The target is the OB domain of a replication protein A-type protein from aphids of the tribe Macrosiphini. OB folds are small beta barrels that often hold single-stranded DNA.

The site is a face of beta strands and the loops beside them. It offers hydrophobic and aromatic side chains for packing, along with polar and charged groups for hydrogen bonding.

Target sequence: MEFEFIKLKNLADVNKDQTIDIIGIIKHIGKVQTSTTAKGAILKRKEIVIIDDTKSKISLILWDTPQIDNFEGTVNDSIILKNVQVFDYYGVKNLGHPSITLINSNIEEAKRLTQ

Starting design, a helical minibinder of 94 residues: MKSPEEIFKDKGIETFNELANYLNDDAEDLIDYIGEKVTDEEELEKLLKVILGFVKNGFVPKDKEIKEKLIDVLEEKYSKFDIVKEYIEELREN

All structures and binding effects described here come from prediction, not from laboratory measurement.

At the start, the binder's Phe16 rests against the target's Ile61 and Asn94, and its Asn17 hydrogen bonds to the target's Gln33 and Arg45. The binder's third helix meets the target's Tyr89, Tyr90 and Val92, while binder Phe59 lies against target Ser35, Arg45 and Trp63. Each round mutates the running best and is compared with it.

## Round 1: E5H/N21D/N57H

With E5H/N21D/N57H, the binder is predicted to hold the target more loosely. Binder Asn21, in helix 2, had hydrogen bonded to target Gln33, while binder Glu5 and Asn57 only grazed the target. The variant cannot be placed reliably, so none of the mutations can be singled out. The starting design stays.

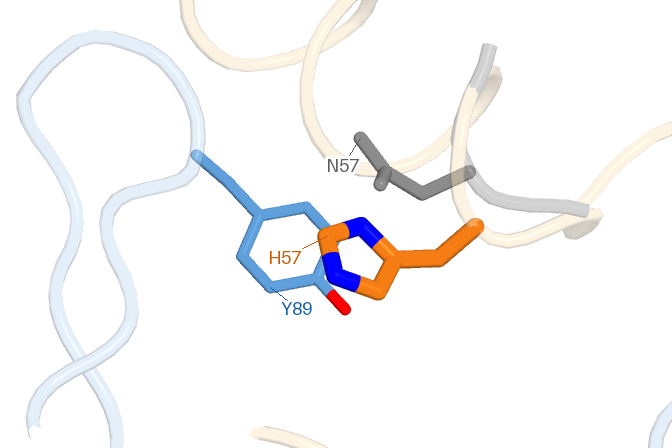
N57H near target Tyr89, with the variant overlaid on the earlier pose; old side chains are gray, new ones orange and target residues blue. Only one of the repeated predictions is pictured each time, with dashes for its possible hydrogen bonds; a bond that most other predictions lack is treated as absent in the text.

## Round 2: N57M

If the binder acquires N57M, the complex is expected to be less stable. Binder Asn57, in helix 3, only brushed target Tyr89. Methionine replaces its polar amide with a longer, greasy chain, and the binding pose becomes uncertain. So faint an original contact does little to explain the loss, and the mutation is dropped.

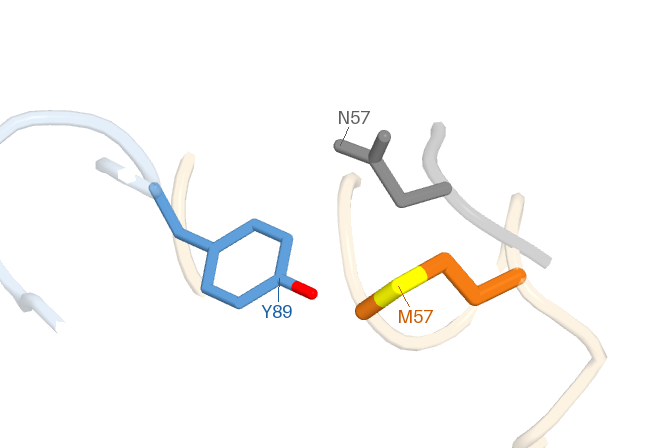
N57M beside the target's Tyr89.

## Round 3: P61L

Computationally, the binder carrying P61L binds far better than the running best. Neither proline nor leucine at this loop position makes steady contact with the target. The changes appear elsewhere: binder Glu5 and Phe8 settle against target Tyr90, and binder Ile13 against target Val92, while binder Lys62 loses its hydrogen bond to target Thr34.

Proline restricts the backbone, so removing it may let the binder seat itself differently. P61L is carried forward.

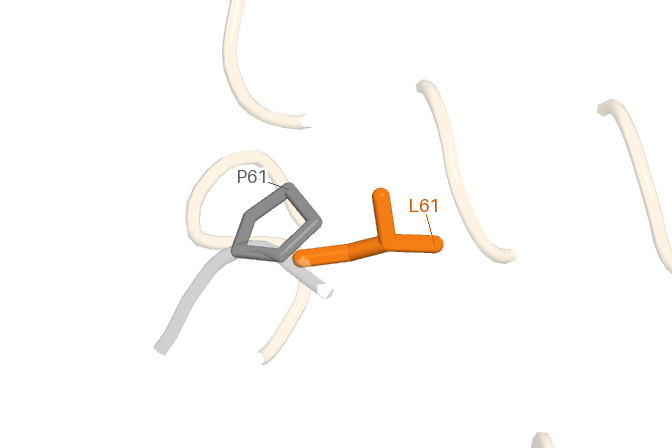
P61L, with no target residue close enough to draw.

## Round 4: P4A/K37N/F59L

Once P4A/K37N/F59L is adopted, predicted binding is much weaker. Binder Pro4, in helix 1, had leaned on target Tyr90, and alanine loses that contact. Leucine at binder position 59 only skims target Ser35 and Arg45, where phenylalanine had pressed against Arg45 and Trp63. Binder position 37 stays clear of the target.

Binder Leu47 also loses its hold on target Tyr90, and the binder's Asn94 leaves target Ala38. This round alone cannot apportion the damage, and the set is discarded.

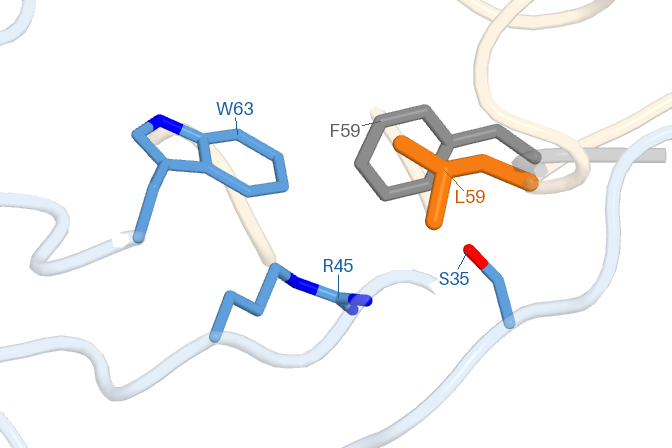
F59L with target Ser35, Arg45 and Trp63.

## Round 5: F16Q/N17K/N57I

With F16Q/N17K/N57I, the modelled complex is far less stable. Binder Phe16 had nestled among target Ile61, Trp63, Tyr89 and Asn94, binder Asn17 had hydrogen bonded to target Gln33, Arg45 and Glu47, and binder Asn57 had touched target Leu43.

No trustworthy pose remains. Glutamine plausibly suits the largely hydrophobic patch poorly, and lysine brings positive charge near target Arg45, but the effects cannot be separated. The running best stays.

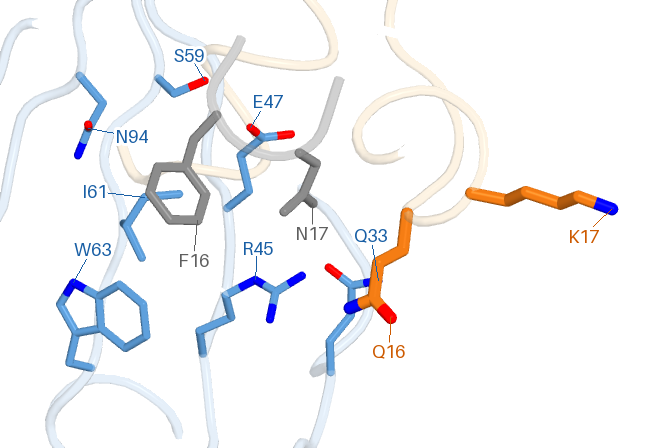
F16Q/N17K overlaid on the earlier pose, with target residues including Gln33, Arg45, Glu47, Ile61 and Trp63.

## Round 6: P4A

In the prediction, P4A alone compares very unfavorably with the running best. This time alanine still touches target Tyr90, and binder Lys56 even gains a backbone hydrogen bond to target Ala38, so the contacts do not explain the drop. Proline's rigid ring may help shape the start of helix 1.

P4A could therefore account for much of round 4's loss. Pro4 is kept.

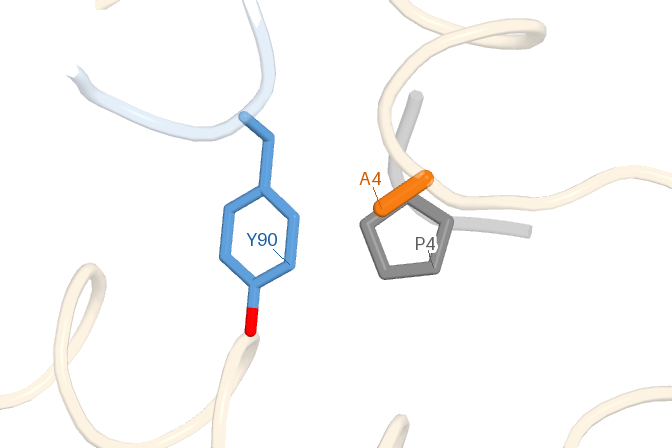
P4A against the target's Tyr90.

## Round 7: T15K/F16L/F54A

A binder with T15K/F16L/F54A is predicted to bind much more loosely. Binder Thr15 had made only glancing contacts, but binder Phe16 and Phe54 both rested on target Tyr89, with Phe16 also reaching target Ile61 and Trp63.

The variant has no dependable pose. Shrinking both aromatic side chains probably removes too much packing surface, though the new lysine may contribute. None of the mutations is retained.

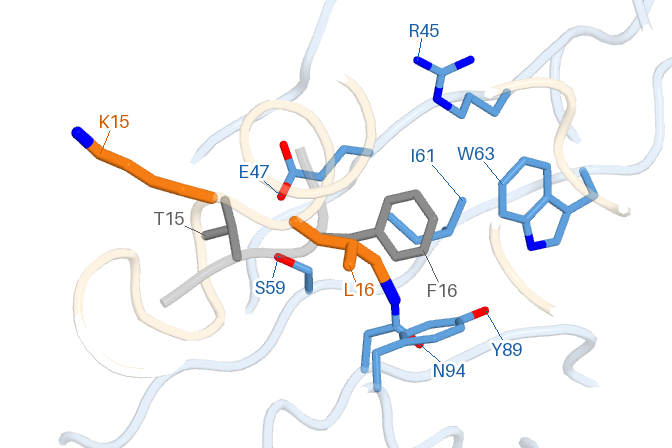
T15K/F16L with target residues including Glu47, Ile61, Trp63 and Tyr89.

## Round 8: N57M

Assuming the binder acquires N57M, now alongside Leu61, the complex should be about as stable as before, by prediction. Where binder Asn57 touched target Leu43, Met57 lies against target Trp63 and makes a backbone hydrogen bond to target Ser35.

The mutation that scored as a loss in round 2 is tolerated here, which suggests that its effect depends on how the binder is seated. With no clear gain, it is not adopted.

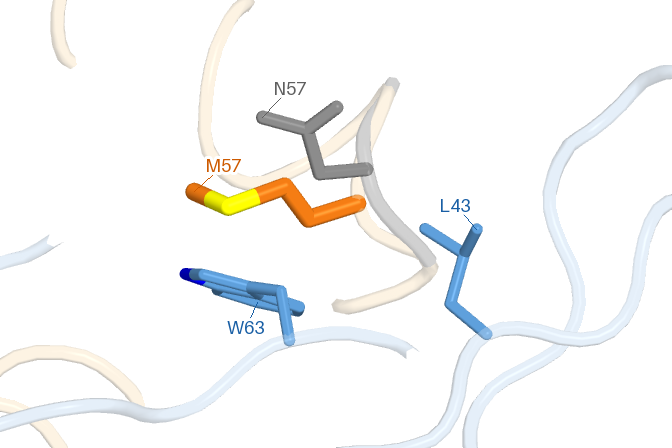
N57M with target Leu43 and Trp63.

## Round 9: E5L/T15H/F59D

Computationally, E5L/T15H/F59D binds far less well than the running best. Binder Glu5 had rested on target Tyr90, binder Thr15 at the edge of the interface, and binder Phe59 on target Arg45 and Trp63.

The variant's placement is unresolved. Aspartate might pair with the arginine, but it offers little to a tryptophan ring and is costly to bury. That is one possible cause, since no mutation is isolated. The set is dropped.

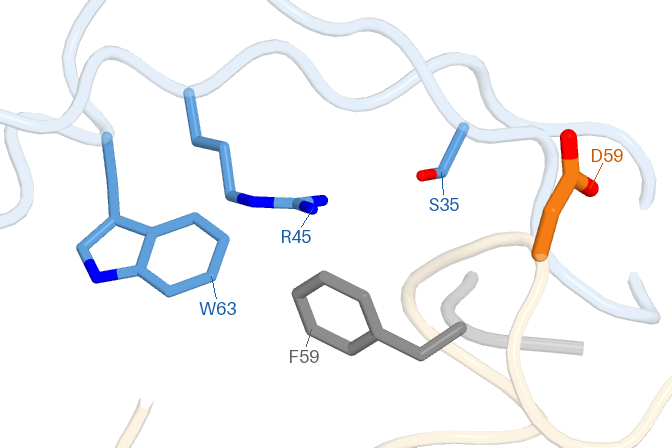
F59D overlaid on the earlier pose, near target Ser35, Arg45 and Trp63.

## Round 10: F59Y

With F59Y in place, the binder is expected to bind about as before. Tyrosine in this binder loop keeps phenylalanine's contact with target Trp63 but gives up the one with Arg45. The added hydroxyl makes no hydrogen bond to the target, so it seems to be accommodated without adding anything. The running best is unchanged.

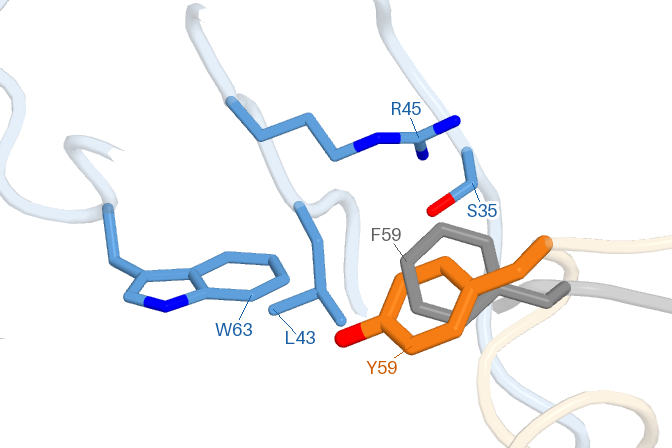
F59Y among target Ser35, Leu43, Arg45 and Trp63.

## Round 11: F16I/N17E/N94Q

If the binder takes on F16I/N17E/N94Q, the predicted complex is much less stable. The mutations replace binder Phe16 on the target's hydrophobic patch, binder Asn17 in its hydrogen bond network, and the binder's terminal Asn94, which touched target Ala38.

The model cannot settle on a pose. Isoleucine is hydrophobic, but its branched shape may be a poor substitute for a flat ring. The other mutations could share the blame, and all are discarded.

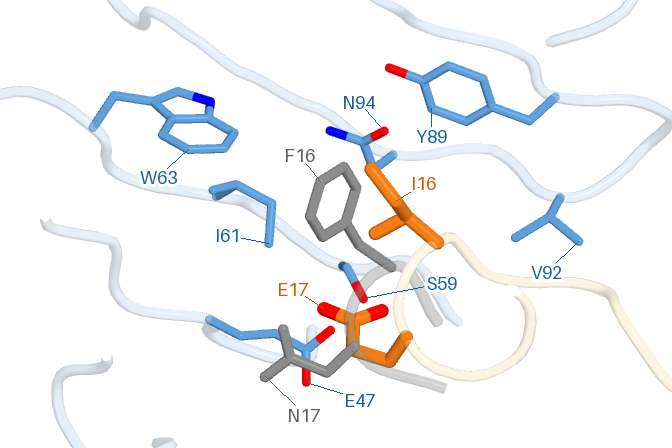
F16I/N17E overlaid on the earlier pose, with target residues including Glu47, Ile61, Trp63 and Tyr89.

## Round 12: T15I/N17Y/K56Q

The binder carrying T15I/N17Y/K56Q is computed to bind far worse than the running best, and its position on the target is uncertain. Binder Thr15 had been peripheral, and binder Lys56 only brushed target Thr37. That leaves binder Asn17 as the main suspect, as a bulky tyrosine may not fit where a small amide bonded to target Gln33, Arg45 and Glu47. The running best stays.

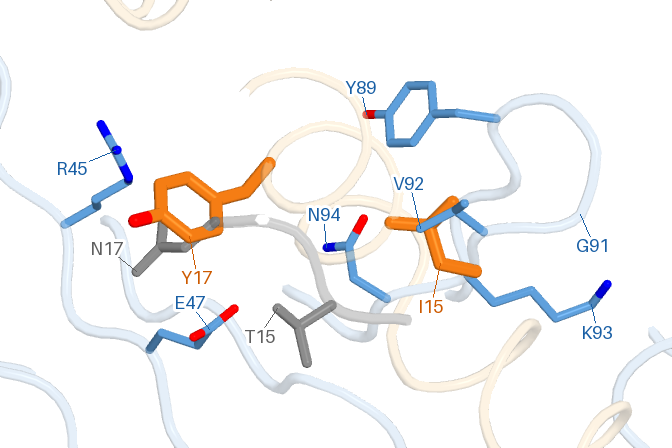
T15I/N17Y overlaid on the earlier pose, with target residues including Arg45, Glu47, Tyr89 and Val92.

## Round 13: N57M/F59L/K85D

Once N57M/F59L/K85D is adopted, the binder is predicted to bind more tightly. Binder Met57 spans target Leu43 and Trp63 and makes a backbone hydrogen bond to target Ser35. Binder Leu59 gives up Trp63 and only skims Ser35 and Arg45. Binder position 85, in helix 5, has no steady contact before or after, and the binder's Asn94 lets go of target Ala38.

Methionine may take over the packing on target Trp63 as leucine makes room. Still, N57M alone was neutral on this background, and the distant charge reversal may matter too. All three are carried forward together.

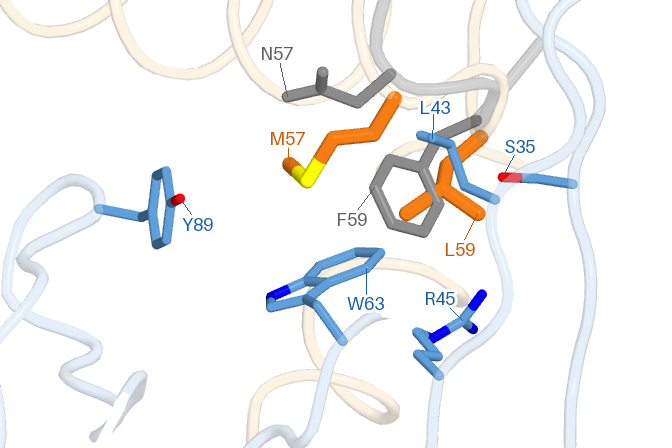
N57M/F59L with target Ser35, Leu43, Arg45, Trp63 and Tyr89.

## Round 14: I13W

With I13W, the complex is expected to be far less stable. Binder Ile13, in the loop before helix 2, had sat against target Val92. With tryptophan there, no reliable pose emerges. The large indole may crowd the interface or distort the loop leading into binder Phe16 and Asn17. Ile13 is kept.

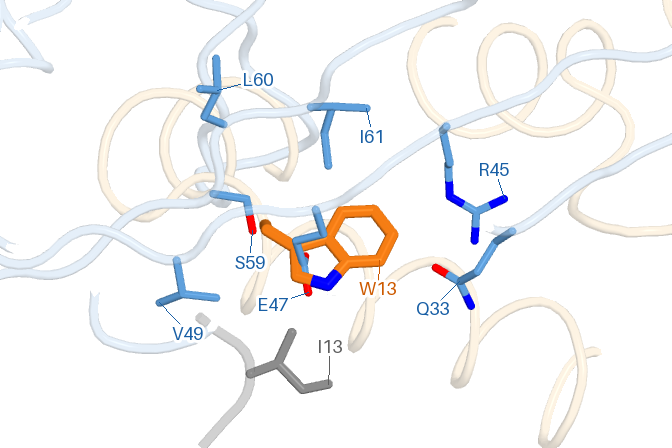
I13W overlaid on the earlier pose, with target residues including Arg45, Glu47, Val49 and Ile61.

## Round 15: K37N

Computationally, the binder carrying K37N binds better than the running best. Neither side chain at this helix 2 position touches the target steadily. Binder Glu14 actually loses its salt bridge to target Lys57, and binder Asn17 its hydrogen bond to target Glu47, so the contacts do not explain the gain.

An effect on the binder's own fold or charge is possible. K37N, discarded with its companions in round 4, is now carried forward.

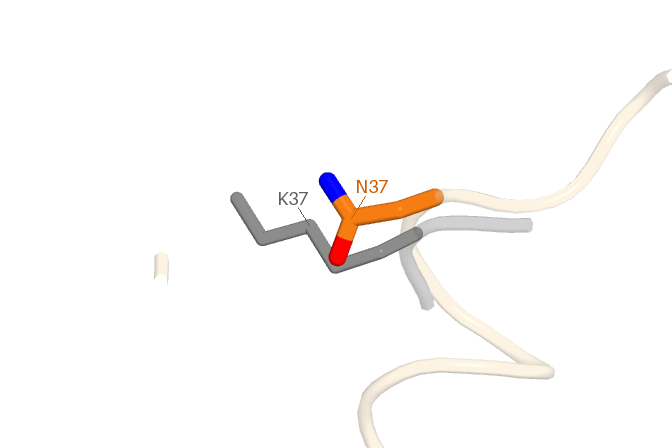
K37N, with the old binder overlaid on the new pose and no target residue close enough to draw.

## Round 16: E43D

After E43D, predicted binding is looser. Both acids at this helix 3 position only graze target Tyr90. Binder Ile13 gains contact with target Val92 and binder Glu14 recovers its salt bridge to target Lys57, yet these additions do not yield a better design. Aspartate is less comfortable in helices than glutamate, which may be the cost. Glu43 stays.

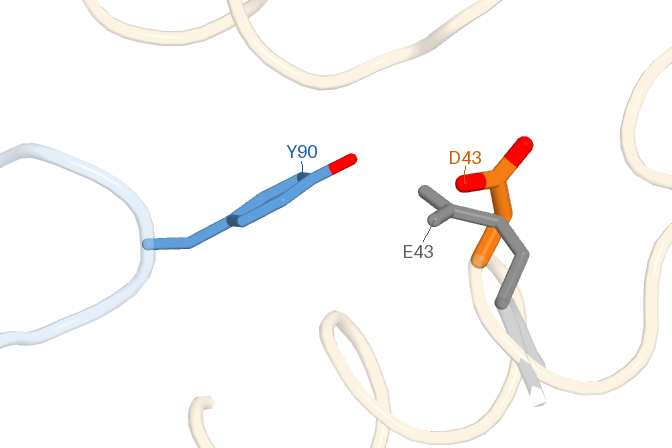
E43D near target Tyr90, with the old binder overlaid on the new pose.

## Round 17: P4R/N17E/K46E

Assuming the binder acquires P4R/N17E/K46E, the modelled complex is less stable. Binder Arg4 and Glu46 touch target Tyr90, as their predecessors did. Binder Glu17 keeps the hydrogen bond to target Gln33 and forms a salt bridge with Arg45, but also lies against the like-charged Glu47. Elsewhere, binder Glu43 and Val50 gain contact with target Tyr90 as Glu5 loses it, and the salt bridge from binder Glu14 returns.

Charge repulsion or the loss of Pro4 could outweigh the new pairings. The set is not adopted.

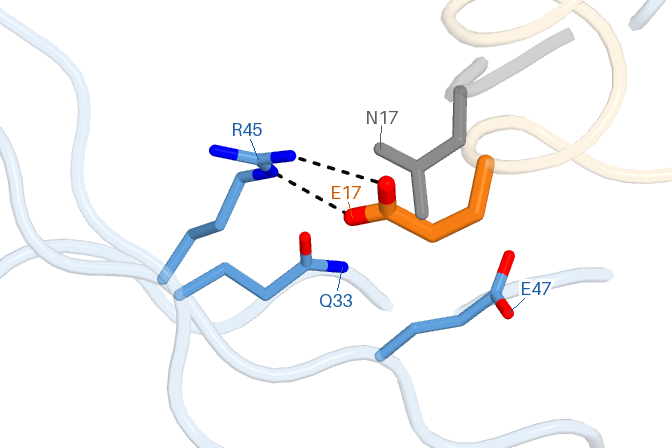
N17E with target Gln33, Arg45 and Glu47.

## What the target wants

The best design overall comes from round 15 and carries K37N/N57M/F59L/P61L/K85D. It is predicted to bind far better than the start, with a confidently modelled interface.

Final sequence: MKSPEEIFKDKGIETFNELANYLNDDAEDLIDYIGENVTDEEELEKLLKVILGFVKMGLVLKDKEIKEKLIDVLEEKYSKFDIVDEYIEELREN

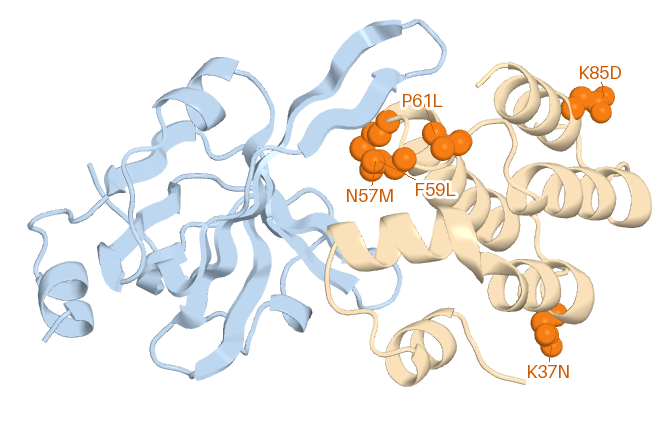
The whole final complex, with the target pale blue, the binder pale orange and the side chains that differ from the start as orange spheres.

The predictions favor a binder that surrounds the target's Tyr89, Tyr90 and Val92 with packing surface. Binder Pro4, Glu5, Phe8, Lys46 and Leu47 gather around Tyr90, while Leu19, Val50 and Phe54 cover Tyr89, and Phe8 and Leu19 reach Val92.

On the strands, they favor an aromatic ring at binder position 16, against target Ile61, Trp63 and Asn94, and a small neutral amide at 17, bonding to target Gln33 and Arg45. Every variant altering either position fared worse, though always with other mutations present. Target Leu43 and Trp63 suit a flexible hydrophobic side chain such as binder Met57, at least in the company of Leu59 and Asp85.

Away from the interface, the predictions prefer binder Leu61 and Asn37, so positions without target contacts deserve testing. They argue against alanine at binder position 4, tryptophan at 13 and aspartate at 43, and against taking an extra salt bridge as proof of a better design.